# Side-chain swaps in a minibinder against a DUF1016 N-terminal domain

The target was a DUF1016 N-terminal domain-containing protein from Spirosomataceae, possibly represented here by a single domain. Its binding site was a largely helical surface with nonpolar patches and polar borders. All structures and binding outcomes below were calculated, and none has been confirmed by experiment.

Target sequence: MHLTSNQYPQILAELKVTIRQSRLKASLSANAQMLTLYWQIGKTIVEQQEAASWGARIIDPLASDLRKEFPNMQGLSPKNLKYMRQFATAYPDREFVQAALAQITWYHHHLGSFYSSS

Starting binder, 92 residues: DSNEEIRKRMLKKLRSLKKSLKKALKRFIKKKSNPSLIDDMILAIHKIDKTKKIIKKADLEDKEEKKKVTRKYKITATLAAAILLRVKIVED

The two are predicted to dock like this:
């Protein structure tokens, strides 16, 4: 099927906009996914230390083991694992974490129509 | 804790988070780095401002309003803290 010249440029332009928006949203949602992961790591550390399954000095060997497995991943230093633990300690409720991070995804999906109300 | 002490604690925490976000925002704008993280910090600051207004006006003697306001506070504080965690990791 061959489209006329008038329909093709308009359809193409709309596809280009759609593709650019989808790629931007995917890139921006990766930040929320990384924050979810950081919270999960922190939560695991908190739970294992509270259960006495992990000692107080677990952070250094954990960071070493994670860096060996994921050498190109940002954020796996001992200092950052301590930040993740601190975050999960202060914000232990998965419901509120999920709701908060969903606001990042919603914001990027609906850029320009902010939380202006409720 | 009294309802007034709870209100004061929530507002103090949000002010502290906002101060940290604004400080980080200035650094990232100056470096012209991480535009998506800059956008997230701006979002968090706006959410803090809106939530502070709600907390100041809230009738915390009303059990249902107290629950809604406390939930909104917790979600906003979590958002701000998560973004600040991201900032710390990026600047490491």
């Amino acid at each position: 099927m061959h489209l006329t010249s008038n329909q093709y440029p308009q359809i193409l332009a709309e596809l280009k906009v759609t593709i650019r928006q989808s790629r931007l949203k995917a890139s921006l949602s990766a930040n929320a996914q990384m924050l979810t992961l950081y919270w999960q790591i922190g939560k695991t550390i908190v739970e294992q230390q509270e259960a006495a399954s992990w000692g107080a000095r677990i952070i250094d060997p954990l960071a070493s083991d994670l860096r060996k497995e994921f050498p190109n991943m940002q954020g796996l230093s001992p200092k950052n694992l301590k930040y993740m633990r601190q975050f999960a300690t202060a914000y232990p409720d998965r419901e509120f974490v999920q709701a908060a991070l969903a606001q990042i995804t919603w914001y990027h999906h609906h850029l320009g129509s902010f939380y202006s109300s409720s | 804790d009294s309802n007034e002490e709870i209100r004061k604690r929530m507002l103090k925490k949000l002010r502290s988070l906002k101060k940290s976000l604004k400080k980080a925002l200035k650094r990232f704008i100056k470096k012209k780095s991480n535009p998506s993280l800059i956008d997230d910090m701006i979002l968090a600051i706006h959410k803090i401002d809106k939530t502070k207004k709600i907390i100041k006006k809230a009738d915390l003697e009303d059990k249902e309003e107290k629950k809604k306001v406390t939930r909104k506070y917790k979600i906003t504080a979590t958002l701000a803290a998560a973004i600040l965690l991201r900032v710390k990791i990026v600047e490491d």

Binder helix 3 lay along target Leu35, Tyr38, Phe87, Tyr91, Phe96 and Ala100. Helix 2 reached target Asn31, Tyr107 and His108, and the binder's tail met target Ser77 and Asn80. Each step made one or two swaps in the binder and was compared with the reference, the best design up to that point.

## 1. K47S+A82W

What K47S+A82W did was reduce predicted binding. Binder position 47, in helix 2, only grazed target Gln103 as either lysine or serine. In helix 3, Ala82 had rested on target Leu35 and Phe87, and tryptophan added Thr36, Val97 and Leu101. However, binder Ile75 and Leu79 both lost target Ala100. The bulky ring may have propped the helix away, although the two swaps were not separated.

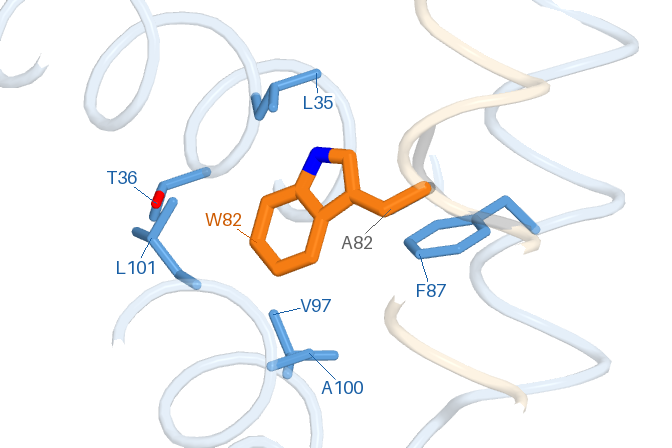
A82W beside target Leu35, Phe87 and Leu101, with the old side chain gray, the new one orange and target residues blue. Dashes in these pictures mark polar contacts in a single prediction; the discussion ignores those that don't recur across predictions.

## 2. L79I

The next change was L79I, and the computed outcome was a decline in binding. Both side chains, in helix 3, contacted target Ala100 and Ile104, so the contacts did not explain the result. Isoleucine branches closer to the backbone and may have fitted less comfortably.

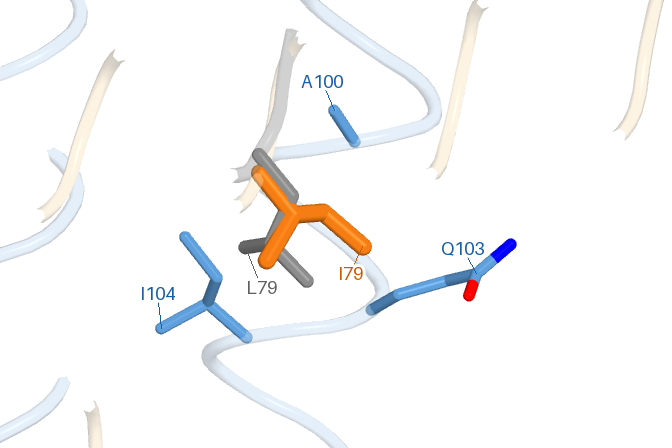
L79I with target Ala100, Gln103 and Ile104.

## 3. D39E

Introduced into the reference, D39E did not appreciably alter modelled binding. Asp39 in helix 2 had brushed target Tyr107 and His108, while glutamate brushed Leu28 and His108. The longer acid apparently found no firm partner.

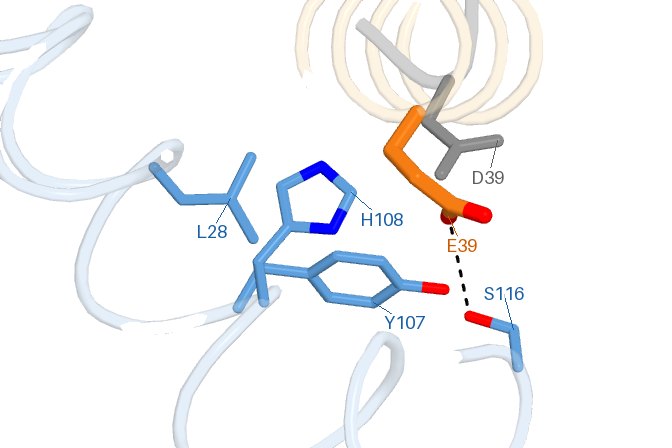
D39E near target Leu28, Tyr107 and His108.

## 4. I75L+I89K

For the binder carrying I75L+I89K, predicted association was strongly disfavored relative to the reference. In helix 3, Ile75 had covered target Phe96, Ala99 and Ala100, and Ile89 had lain against Tyr38 and Asn80. The variant could not be placed reliably on the target, leaving its contacts unknown. Putting a charge where isoleucine had shielded an aromatic ring was one plausible cost.

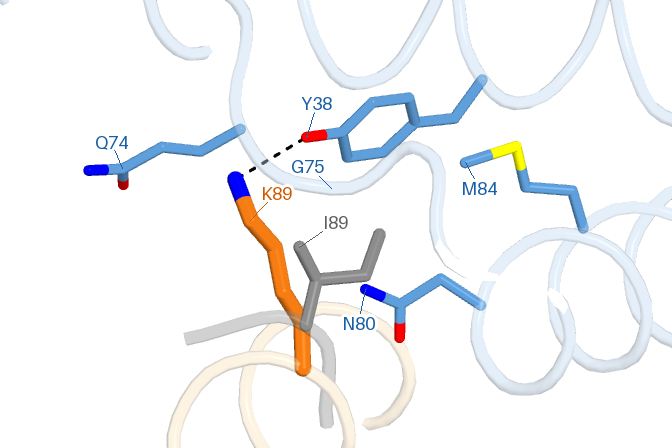
I89K with target Tyr38, Asn80 and Met84.

## 5. D39E+I75L

Per the model, binding after D39E+I75L moved downward. Binder Glu39 remained peripheral, and Leu75 retained target Phe96, Ala99 and Ala100. Because D39E alone had been neutral, I75L was the likelier cause, perhaps through a poorer shape match. The milder decline here suggested that I89K had added to the loss in step 4.

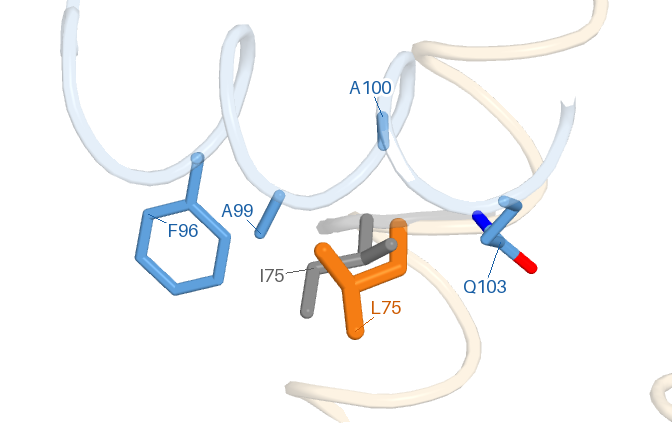
I75L against target Phe96, Ala99 and Ala100.

## 6. R71N

R71N was likely a wash for predicted binding. Asparagine gave up the salt bridge from Arg71, in helix 3, to target Glu95 but kept contact with Phe96. That ion pair seemed to contribute little, as is common when water competes for the charges.

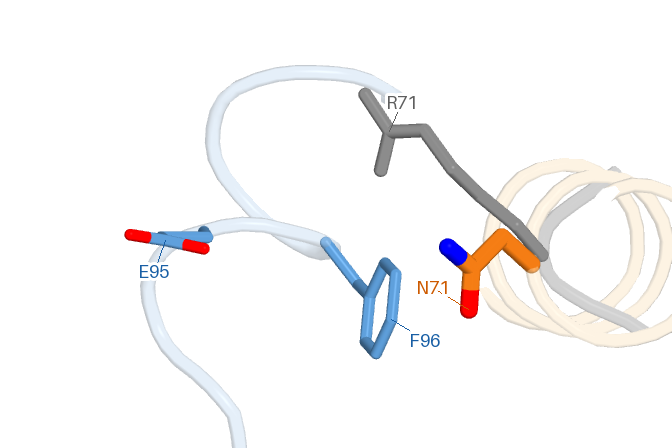
R71N beside target Glu95 and Phe96.

## 7. D92N

The effect of D92N was to boost predicted binding, and this design became the reference. At the binder's tail, asparagine preserved the aspartate's hydrogen bonds to target Ser77 and Asn80 and added packing against Lys79. A neutral amide may have been easier to withdraw from water than a carboxylate, even with a lysine nearby.

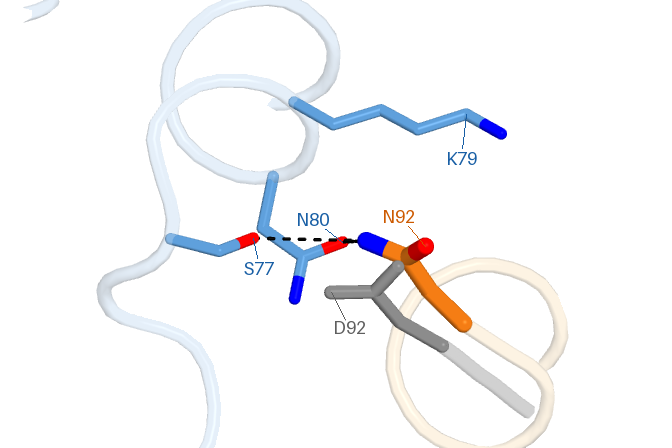
D92N with target Ser77, Lys79 and Asn80.

## 8. R86H

R86H was then introduced, and the computed outcome was an improvement, so it was carried forward alongside D92N. Arginine and histidine, in helix 3, both contacted target Asn31 and Leu35. Nearby, binder Asp40 gained a hydrogen bond to target Asn31, binder Ser36 reached target Ser27, and binder Ala82 settled against target Leu35. Removing a long, charged side chain may have let both helices seat better.

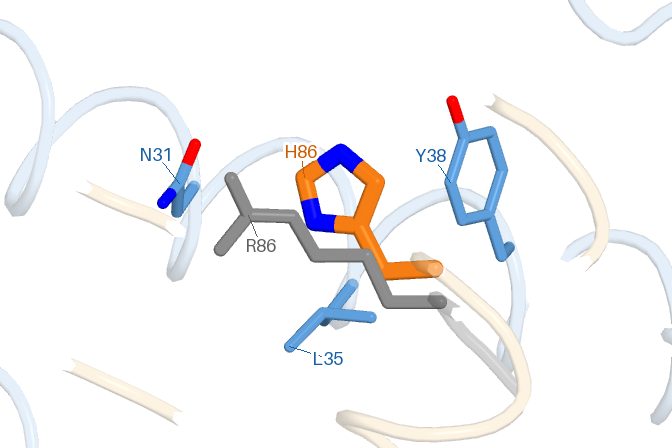
R86H near target Asn31, Leu35 and Tyr38.

## 9. A82L

Swapped into the reference, A82L left modelled binding about the same. Leucine kept target Leu35 and Phe87 and reached Leu101. Meanwhile, binder Ile75 lost target Phe96 and Ala100, and binder Lys47 lost a hydrogen bond it had been making to target Gln103. As in step 1, extra bulk here appeared to trade local packing for contacts elsewhere.

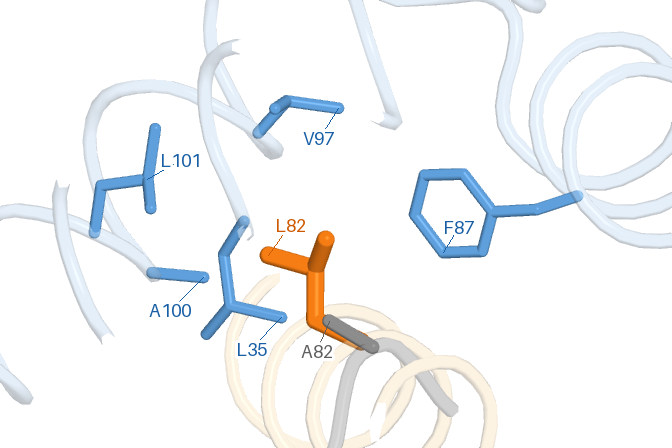
A82L with target Leu35, Phe87 and Leu101.

## 10. T78W+A82I

With T78W+A82I, predicted association was much less favorable than for the reference. In helix 3, Thr78 had contacted target Tyr91, Val97 and Ala100, and tryptophan exchanged Ala100 for Phe96. Binder Ile82 reached only the partners alanine already had. Binder Ile75 also lost target Ala100, and the hydrogen bond from binder Lys47 disappeared. Crowding seemed likely, but neither swap could be singled out.

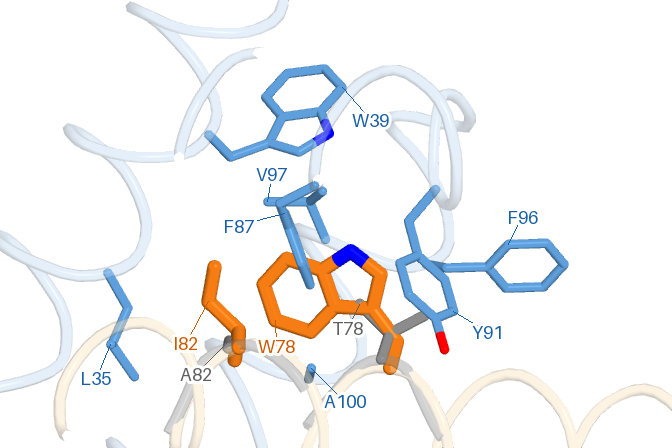
T78W+A82I among target Leu35, Phe87, Tyr91, Phe96 and Val97.

## 11. I42K+L43F

Per the model, binding after I42K+L43F moved neither up nor down. In helix 2, Lys42 packed against target Tyr115, which isoleucine had only skimmed. Phe43 kept the leucine's contact with target Tyr107 but exchanged Ile104 for Gln103. Binder Ile83 picked up target Ile104, while binder Lys47 and Ile75 each lost a contact, so gains and losses may have cancelled.

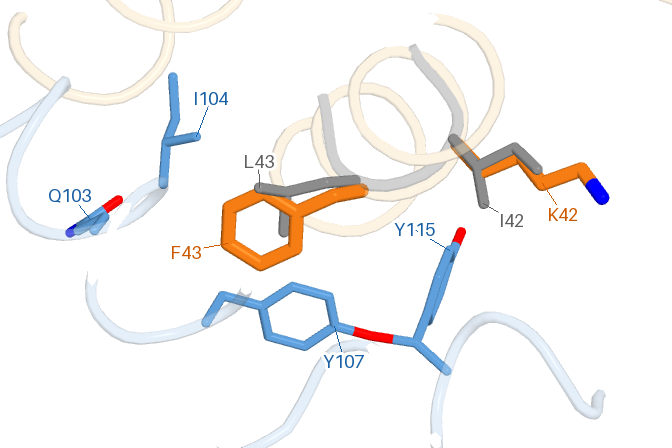
I42K+L43F near target Gln103, Ile104, Tyr107 and Tyr115.

## 12. S36N+R71Y

S36N+R71Y was likely a setback, judged by computed binding. Ser36 in helix 2 had nestled against target Ser27 and Leu28 and hydrogen-bonded to Asn31, whereas asparagine made only a hydrogen bond to Ser27. Binder Tyr71 kept target Phe96 without the salt bridge, and binder Ile75 lost target Ala99. Since that bridge had been dispensable in step 6, the lost serine contacts or the tyrosine's bulk were more plausible causes.

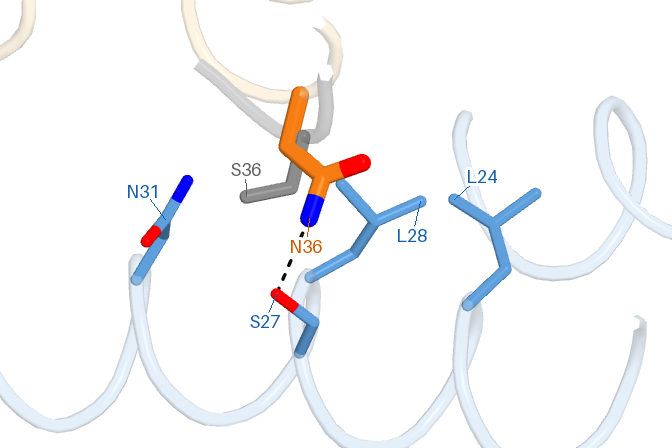
S36N with target Ser27, Leu28 and Asn31.

## 13. K88M

What K88M did was leave predicted binding essentially as it was. Lysine and methionine, late in helix 3, both leaned on target Tyr83. The contact probably relied on the flexible nonpolar stretch they share.

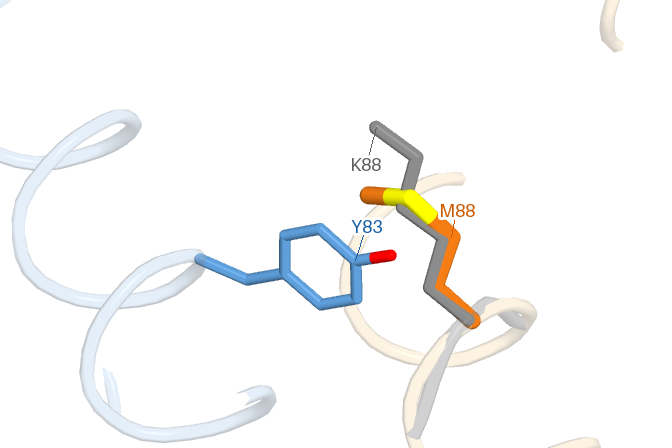
K88M beside target Tyr83.

## 14. D39N

The binder next received D39N, with no clear change in computed binding. In this reference, Asp39 hydrogen-bonded to target Tyr107 and packed against it and Tyr115. Asparagine merely grazed target Leu28 and Leu111, suggesting that the aspartate's interactions had been worth little.

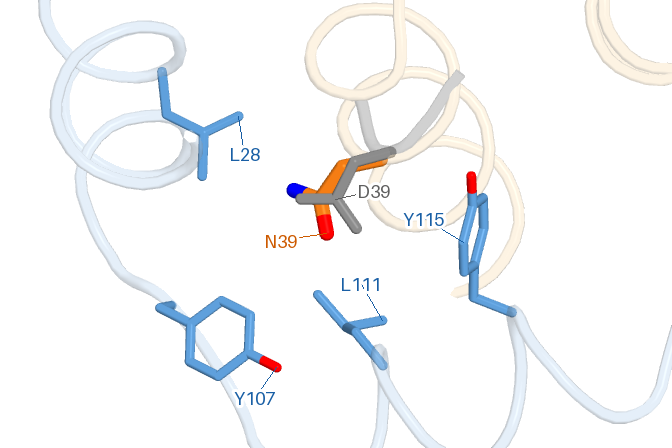
D39N near target Leu28, Tyr107, Leu111 and Tyr115.

## 15. T78I+H86L

Placed in the reference, T78I+H86L boosted modelled binding, and both swaps were kept. Binder Ile78 retained target Tyr91, Val97 and Ala100 and added Phe96, while binder Leu86 kept target Asn31 and Leu35. Binder Ile83 gained target Ile104, though binder Leu85 lost target Tyr38. Both swaps put medium-sized hydrocarbon side chains against mostly nonpolar surface. That could explain the gain, but their separate contributions were unknown.

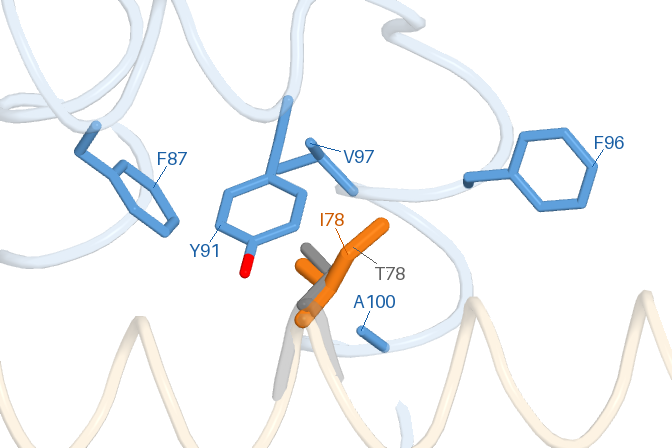
T78I among target Tyr91, Phe96, Val97 and Ala100.

## 16. D39Y

For the binder carrying D39Y, predicted association was on par with the reference. Tyrosine packed against target Leu28, which aspartate now only brushed. Possibly offsetting this, binder Asp40 lost its hydrogen bond to target His108, and binder Leu43 and Ile83 lost target Tyr107 and Ile104, respectively.

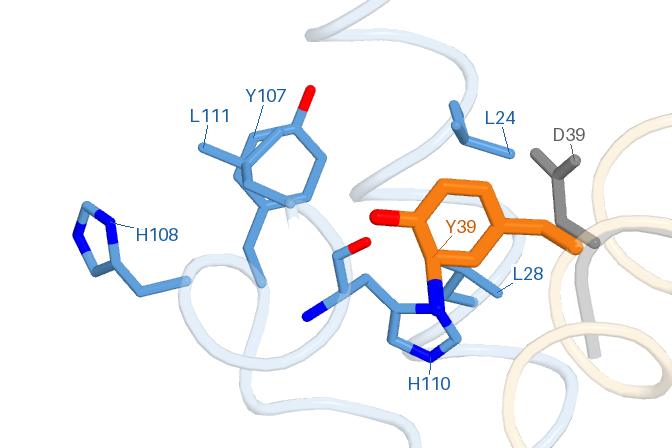
D39Y near target Leu28, Tyr107 and His108.

## 17. L43K

Per the model, binding after L43K stayed roughly level. Leu43 had packed against target Ile104 and Tyr107, while lysine barely reached Tyr107 and Leu111. Together with step 11, this suggested a tolerant position despite the leucine's apparently good fit.

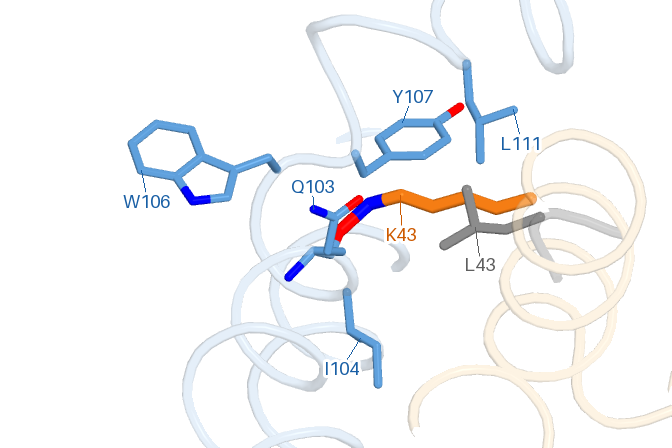
L43K with target Ile104, Tyr107 and Leu111.

## What the target favored

The best design came from step 15 and differed from the start by T78I+R86L+D92N. Its predicted binding was far better than the starting binder's, and its interface was modelled with confidence.

Final binder: DSNEEIRKRMLKKLRSLKKSLKKALKRFIKKKSNPSLIDDMILAIHKIDKTKKIIKKADLEDKEEKKKVTRKYKITAILAAAILLLVKIVEN

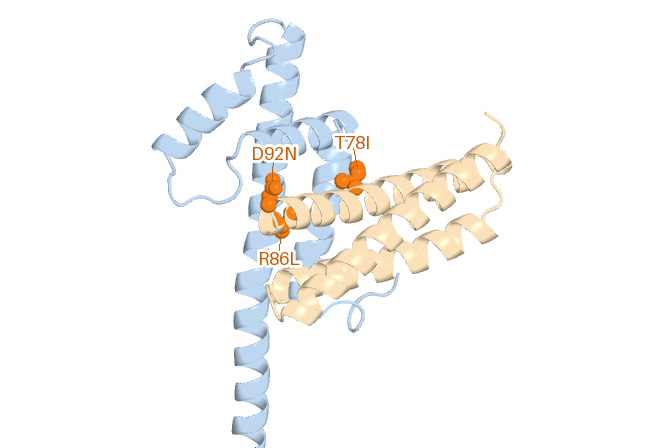
The whole final complex, with the target pale blue, the binder pale orange and side chains that differ from the start as orange spheres.

The predictions favored a closely fitted nonpolar face on binder helix 3. Ile75, Ile78 and Leu79 covered the target patch formed by Phe96, Val97, Ala100 and Ile104. Binder Ala81, Ala82, Leu85 and Leu86 continued across target Tyr91, Phe87 and Leu35, and binder Ile89 met target Tyr38. Shape appeared to matter, with isoleucine preferred at binder position 75 and leucine at 79. Alanine sufficed at 82, where leucine added nothing, and histidine or leucine looked preferable to arginine at 86.

At the polar borders, the predictions favored a neutral amide at binder position 92, hydrogen-bonded to target Asn80. They also supported retaining the small Ser36 against target Asn31, and the best design had binder Asp40 bonded to target Asn31 and His108. Binder positions 39, 43 and 88 tolerated the swaps tried, and the salt bridge at 71 was expendable.

The swaps to avoid were L79I and probably I75L. Tryptophan at 78 or 82, lysine at 89 and S36N+R71Y also warranted caution, although each residue was tried only in a pair. Overall, the predictions favored suitably sized side chains that preserved their neighbors' packing over larger ones that simply reached more of the target.